Engineer: The target is an AA1-like domain-containing protein from Pleosporales: MKFTAPATLLAASVLSPLVSATAYLSYCQVSHSSNGNDFLIKVQSIPDVSKSSICGSSDRQIRSSAKGWSINVKYLTCDTGKTTPDMQILVKLDKQSPSTQRTALFNGLQAAFGSQGFNWNANQCNLAGIPT

The starting minibinder is: MKSGNTYRINLMRHWKTGDYRIVIAITRPDGTVSIKALPYSDEEEAIKQFKEFVKNPEDTEDLVNV

A model of the two together, with the target as the first chain:
Amino acid sequence: MKFTAPATLLAASVLSPLVSATAYLSYCQVSHSSNGNDFLIKVQSIPDVSKSSICGSSDRQIRSSAKGWSINVKYLTCDTGKTTPDMQILVKLDKQSPSTQRTALFNGLQAAFGSQGFNWNANQCNLAGIPT
Amino acid sequence: MKSGNTYRINLMRHWKTGDYRIVIAITRPDGTVSIKALPYSDEEEAIKQFKEFVKNPEDTEDLVNV
Repeated sequence: MKFTAPATLLAASVLSPLVSATAYLSYCQVSHSSNGNDFLIKVQSIPDVSKSSICGSSDRQIRSSAKGWSINVKYLTCDTGKTTPDMQILVKLDKQSPSTQRTALFNGLQAAFGSQGFNWNANQCNLAGIPT
Repeated sequence: MKSGNTYRINLMRHWKTGDYRIVIAITRPDGTVSIKALPYSDEEEAIKQFKEFVKNPEDTEDLVNV
């Protein structure tokens, strides 16, 4: 009895765990300004069908993590690509140290991608030269 | 005439609206970075503008506040 299940249900079940297992951070740039620090993050190996939902989860989870650390999210955009990168996040974080900001950001990303698939090096967001 | 800037320009889509975006990051010689996302609702216009920026990245300087 191997007949069609609704593709929507199977896709929803598979999207979160499998995408999280394979995704990786390909780039991070940190820049300082008078009203906060910008983090530009690029992520690869996200299947096309998952890109929008992972962006939405990242938006929510980063904002939630920042709130728990008393960090102000000045803006956050998540963009998807057909070519490299698959996903790009631009976020400006204000209040708390740059190290705390990076921690909050990566905690949010970890929550969005799930613990099994999160194998990124947060030190790619290099904080050298960012005022504390 | 070379500015010494580094330009990163990407054509992307906003996750929620589906609008096209050109995301521009300019790194100055002193290491400061300015970043801006320019939205476009029309795919052909976004692609045309993206190609023009890649060809002449200095044109992005007036669009991205330092």

Analyst: Every structure and binding outcome here is computed, and none is measured.

Engineer: The first round is Val33Tyr. This binder valine, on strand 3, rests against the target's Gln29 and Ser31.

Analyst: It ranks worse, and no reliable bound arrangement emerges. A tyrosine ring may be too bulky here, so valine stays.

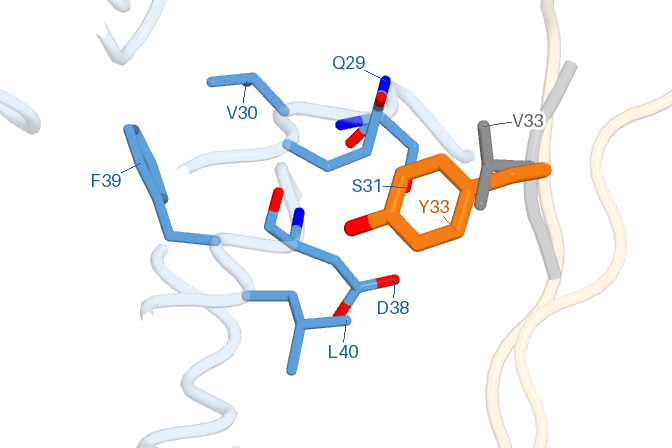
Val33Tyr overlaid on the earlier pose near target Gln29 and Ser31, with the old side chain gray, the new one orange and target residues blue. These views use one predicted model apiece and draw its polar contacts as dashes; some don't hold up in repeat predictions, and the text doesn't count them.

Engineer: What about Ile35Ser? On the same strand, the isoleucine lies against target Leu40 and Leu90.

Analyst: The swap is computed to be unfavorable, with the binder's placement uncertain. A small, polar serine probably cannot cover those two greasy leucines.

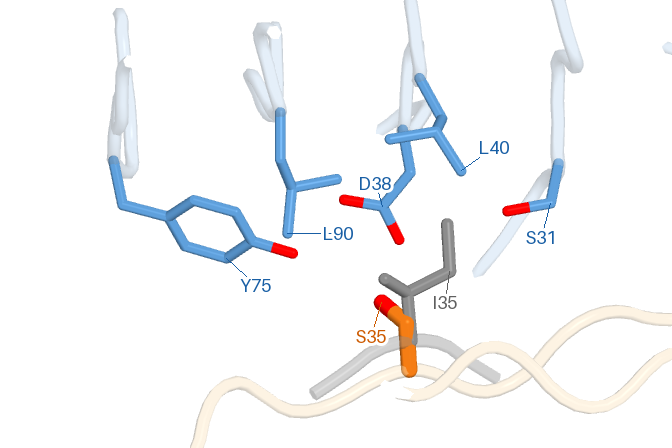
Ile35Ser overlaid on the earlier pose near target Leu40 and Leu90.

Engineer: Next is His14Asn + Lys55Glu. His14, on strand 1, grazes target Cys78 and Asp79, while the binder's helical Lys55 has no lasting target contact.

Analyst: The ranking is essentially unchanged. Asn14 hydrogen-bonds to target Thr77 and Asp79, and Glu55 stays out of the interface. The added bonds may merely replace bonds to water. Neither swap is kept.

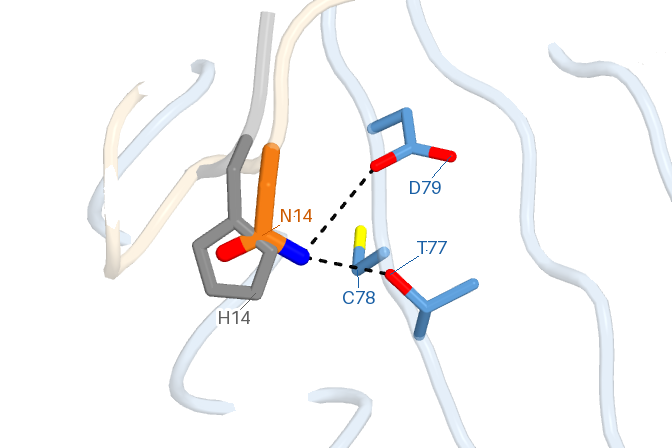
His14Asn beside target Thr77, Cys78 and Asp79.

Engineer: How does Ile35Thr fare against target Leu40 and Leu90, the isoleucine's partners?

Analyst: It ranks worse and yields no dependable pose. Threonine branches like isoleucine but is shorter and carries a hydroxyl, suggesting that branching alone cannot satisfy this hydrophobic patch.

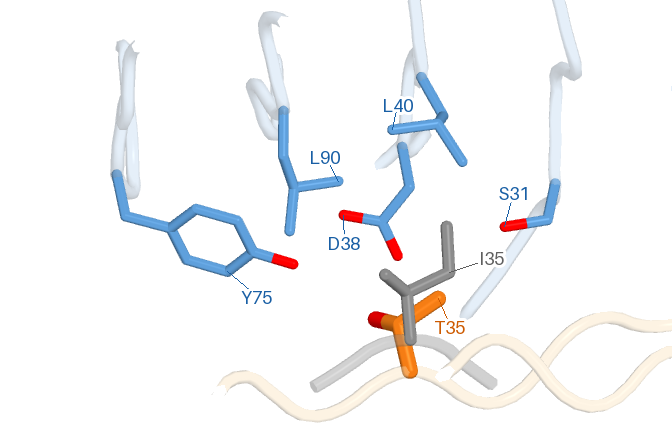
Ile35Thr overlaid on the earlier pose near target Leu40 and Leu90.

Engineer: Take Arg8Asn + Val23Ile. Arg8, on strand 1, touches and hydrogen-bonds to target Tyr27. Val23, on strand 2, only brushes target Asp79 and Gln88.

Analyst: The modelled interaction gets much stronger, and this becomes the working design. Asn8 still touches Tyr27 and now hydrogen-bonds to target Lys42, while Ile23 settles against target Leu40 and Gln88. Elsewhere, binder Trp15 gains packing with target Ser52, and binder Arg21 bonds to target Thr77. Isoleucine's extra carbon may fill a gap, and removing arginine may ease repulsion near Lys42, but the two effects cannot be separated.

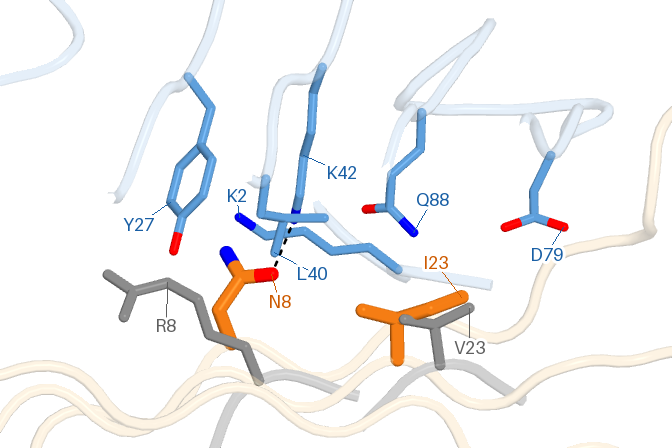
Arg8Asn + Val23Ile with target Tyr27, Leu40, Lys42 and Gln88.

Engineer: From there, consider Leu11Lys + Ile35Leu. Leu11, on strand 1, makes no persistent target contact. Ile35 now touches target Ser31, Leu40 and Leu90.

Analyst: That pair ranks far worse. Leu35 reaches only Leu90, Lys11 still has no partner, and binder Trp15 loses its packing with target Ser52. Position 35 may need isoleucine's shape as well as its hydrophobicity, though Lys11 could also disturb the binder's fold.

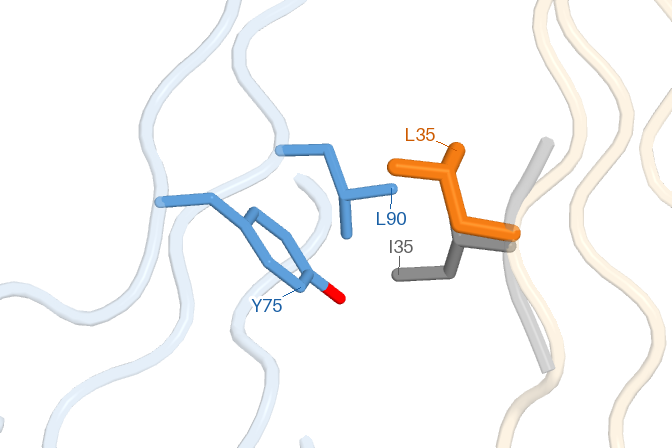
Ile35Leu near target Tyr75 and Leu90, with the old binder overlaid on the new pose.

Engineer: And Asn8Trp + Ile23Leu? Asn8 meets target Tyr27 and Lys42, and Ile23 meets target Leu40 and Gln88.

Analyst: It is computed to be strongly unfavorable, with no convincing docked structure. Tryptophan may crowd the site and forfeit the bond to Lys42, or leucine may fit poorly. Either could be responsible.

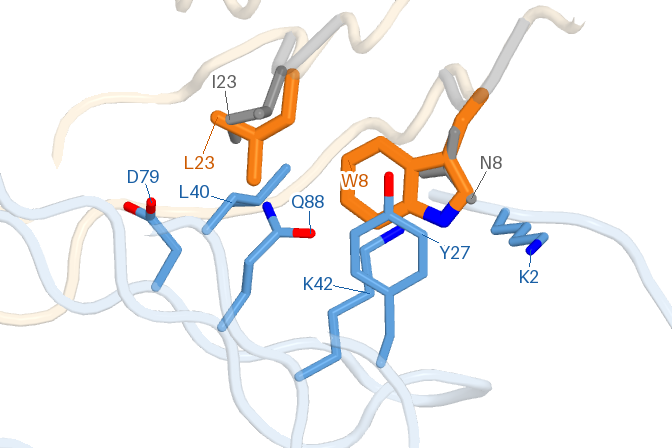
Asn8Trp + Ile23Leu overlaid on the earlier pose near target Tyr27, Leu40, Lys42 and Gln88.

Engineer: Now Met12Lys + Ala37Gly. Met12, on strand 1, nestles among target Asp79, Thr80, Gly81, Pro85, Met87 and Gln88. Ala37, on strand 3, just skims target Leu90.

Analyst: The ranking is much worse, and the pose becomes uncertain. Burying a charge in methionine's place is plausibly costly, and glycine may also loosen the binder's strand.

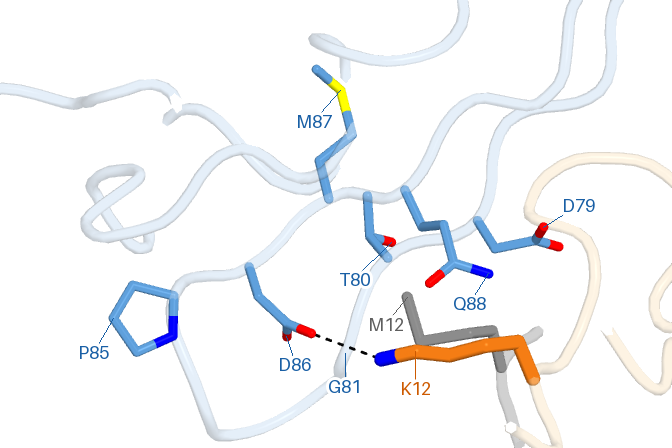
Met12Lys among target Asp79, Thr80, Gly81, Pro85, Met87 and Gln88.

Engineer: What does Met12Leu do alone, in that same pocket running from target Asp79 to Gln88?

Analyst: The modelled interaction gets weaker. Leucine keeps Asp79, Thr80, Pro85 and Gln88 but loses Gly81 and Met87. Methionine's longer, flexible chain seems to reach places that a branched one cannot.

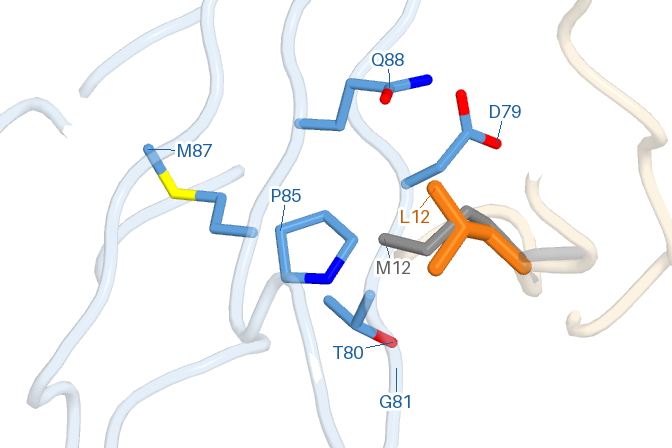
Met12Leu with target Asp79, Gly81, Pro85 and Met87.

Engineer: Then Met12Arg + Ala25Ser. Met12 fills that pocket, and Ala25, on strand 2, lightly touches target Tyr27 and Leu40.

Analyst: This ranks far worse, without a trustworthy pose. As with lysine, length may be no help when the tip is charged, although the polar Ser25 could share responsibility.

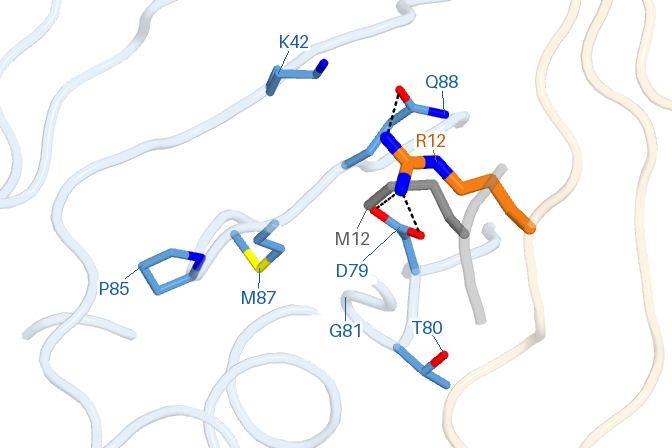
Met12Arg near target Lys42, Asp79, Pro85 and Gln88.

Engineer: How about His14Ala? In the working design, the histidine's backbone hydrogen-bonds to target Asp79.

Analyst: The change is computed to be unfavorable. Ala14 only grazes target Cys78 and Asp79, and binder Arg21 loses its bond to target Thr77. Binder Trp15 gains a bond to the target's Ser52 backbone and contact with Asp59, evidently without compensating. Since asparagine seemed tolerated, a larger polar side chain may help position this stretch of backbone.

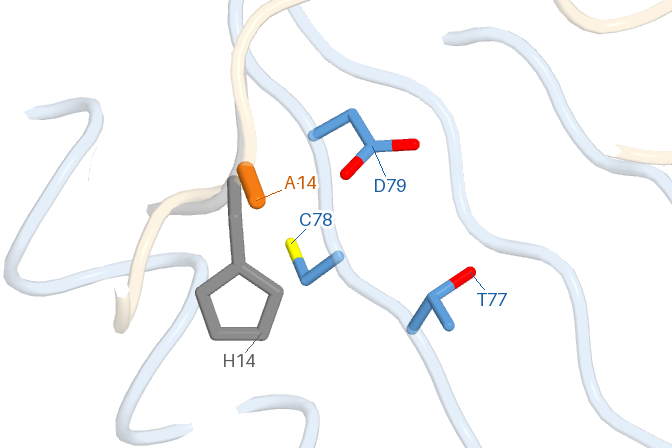
His14Ala beside target Thr77, Cys78 and Asp79.

Engineer: Next comes Arg13Tyr + Trp15Gln. Arg13, on strand 1, pairs backbone to backbone with target Thr80. Trp15, in the following loop, does likewise with target Cys78, lies against Ser52, Cys55, Gly56 and Cys78, and bonds through its backbone to Ser52.

Analyst: The pair ranks much worse, and no clear binding pose is predicted. Glutamine probably cannot replace the broad ring against the target's helix, but Tyr13 might also upset the strand pairing.

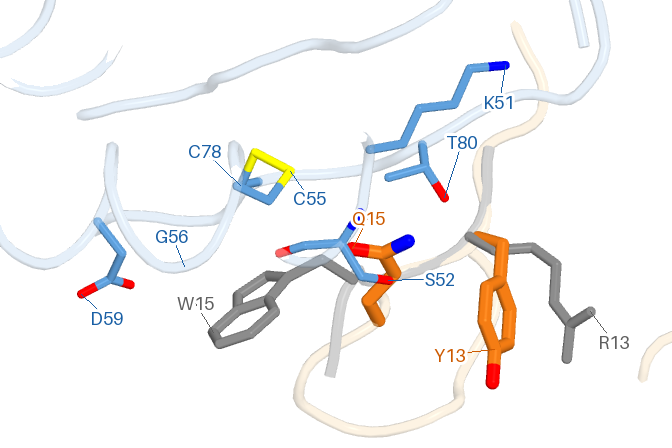
Arg13Tyr + Trp15Gln overlaid on the earlier pose near target Ser52, Cys55, Gly56, Cys78 and Thr80.

Engineer: What of Leu11Asn + Ile23Glu? Leu11 has no regular target partner, while Ile23 sits against target Leu40 and Gln88.

Analyst: Together they are computed to be very unfavorable, leaving the docking unresolved. Glutamate would put a negative charge beside the target's hydrophobic Leu40 and acidic Asp79. Asn11 might also destabilize the binder itself.

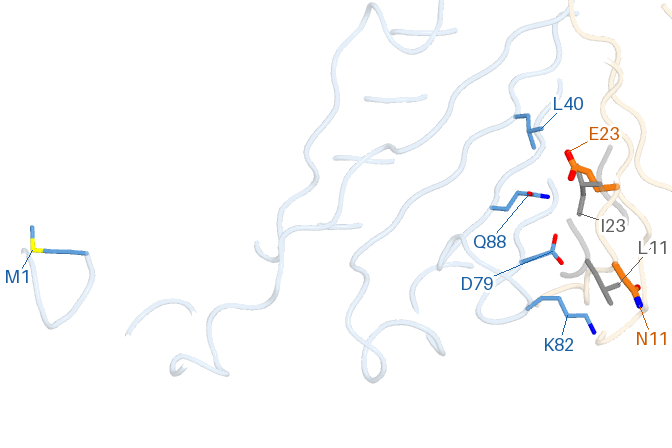
Leu11Asn + Ile23Glu with target Leu40, Asp79 and Gln88.

Engineer: Consider Asn10Asp. This strand 1 asparagine hydrogen-bonds to target Lys42.

Analyst: The modelled interaction gets stronger, and Asp10 joins the working design. It forms a salt bridge with Lys42, touches target Pro85 and hydrogen-bonds to target Gln88. Binder Ile23 also gains contact with target Asp79. Aspartate likely helps by complementing the lysine's charge with almost no change in size.

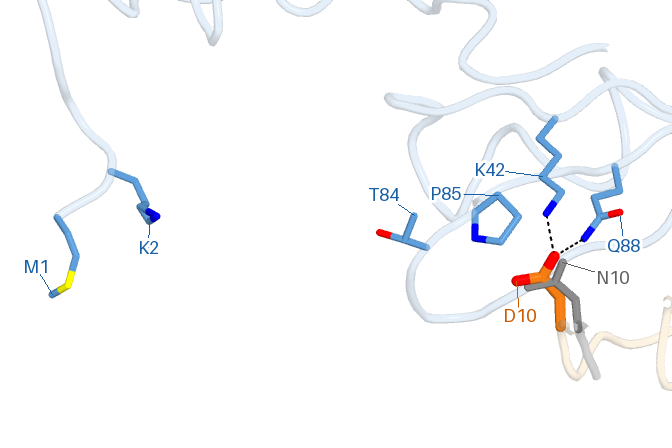
Asn10Asp with target Lys42, Pro85 and Gln88.

Engineer: With Asp10 in place, what about Met12Leu + His14Asn? Met12 has the same pocket contacts, and His14 its backbone bond to target Asp79.

Analyst: It ranks worse. Asn14 keeps that bond and adds another to Asp79, but Leu12 misses target Gly81 and Met87, and binder Ile23 loses Asp79. Given the earlier rounds, leucine is the likelier cause.

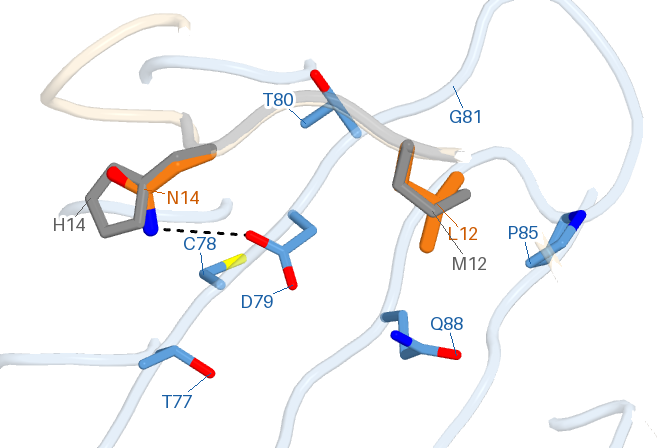
Met12Leu + His14Asn with target Asp79, Gly81, Pro85 and Gln88.

Engineer: And Met12Leu + Ser34His? Met12 is in its pocket, and Ser34, on strand 3, makes glancing contact with target Ser31.

Analyst: The modelled interaction weakens. His34 hardly engages Ser31 either, while the same contacts disappear at binder positions 12 and 23. That again points toward leucine.

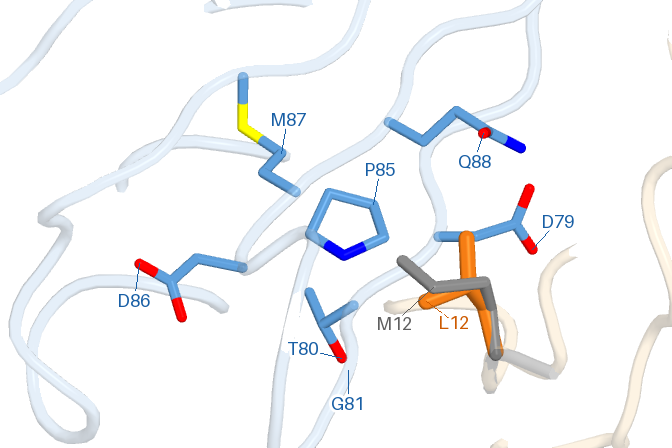
Met12Leu near target Gly81, Pro85, Met87 and Gln88.

Engineer: What if Met12Leu is the only swap to the Asp10 design, where methionine still reaches target Gly81 and Met87?

Analyst: It is computed to be unfavorable. Both contacts go, as does the one between binder Ile23 and target Asp79. Leucine alone therefore reproduces the losses of the previous two rounds, and methionine stays.

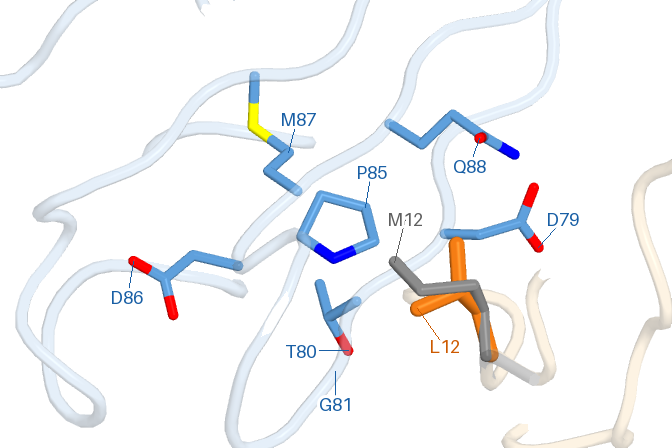
Met12Leu among target Asp79, Thr80, Gly81, Pro85, Met87 and Gln88.

Engineer: Which design comes out best overall?

Analyst: The one carrying Arg8Asn + Asn10Asp + Val23Ile. It ranks far better than the start, and its interface is confidently predicted. Its sequence is: MKSGNTYNIDLMRHWKTGDYRIIIAITRPDGTVSIKALPYSDEEEAIKQFKEFVKNPEDTEDLVNV

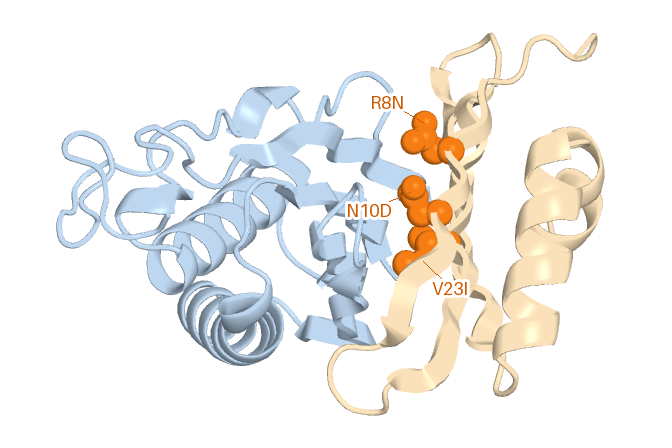
The final complex, with the target pale blue, the binder pale orange and side chains that differ from the start as orange spheres.

Engineer: So what does this target want from a binder?

Analyst: The predictions favor a binder that pairs its backbone with target Cys78 and Thr80, here through residues 15 and 13. Alongside, they favor a flexible, uncharged methionine at 12, reaching target Gly81 and Met87, and probably a broad tryptophan at 15 against the target's helix. Target Lys42 is best met by aspartate at 10, with a small polar asparagine at 8. Binder Arg21 forms a salt bridge with target Asp79, though no round varies it, and position 14 appears to suit histidine or asparagine.

Around target Leu40, the predictions favor isoleucines at 23 and 35, the latter also covering Leu90, with a compact valine at 33. They argue against polar residues at 35, tyrosine at 33, alanine at 14 and leucine at 12. Less certainly, since those swaps come in pairs, they also discourage charges at 12 or 23, tryptophan at 8, and leucine in place of either isoleucine.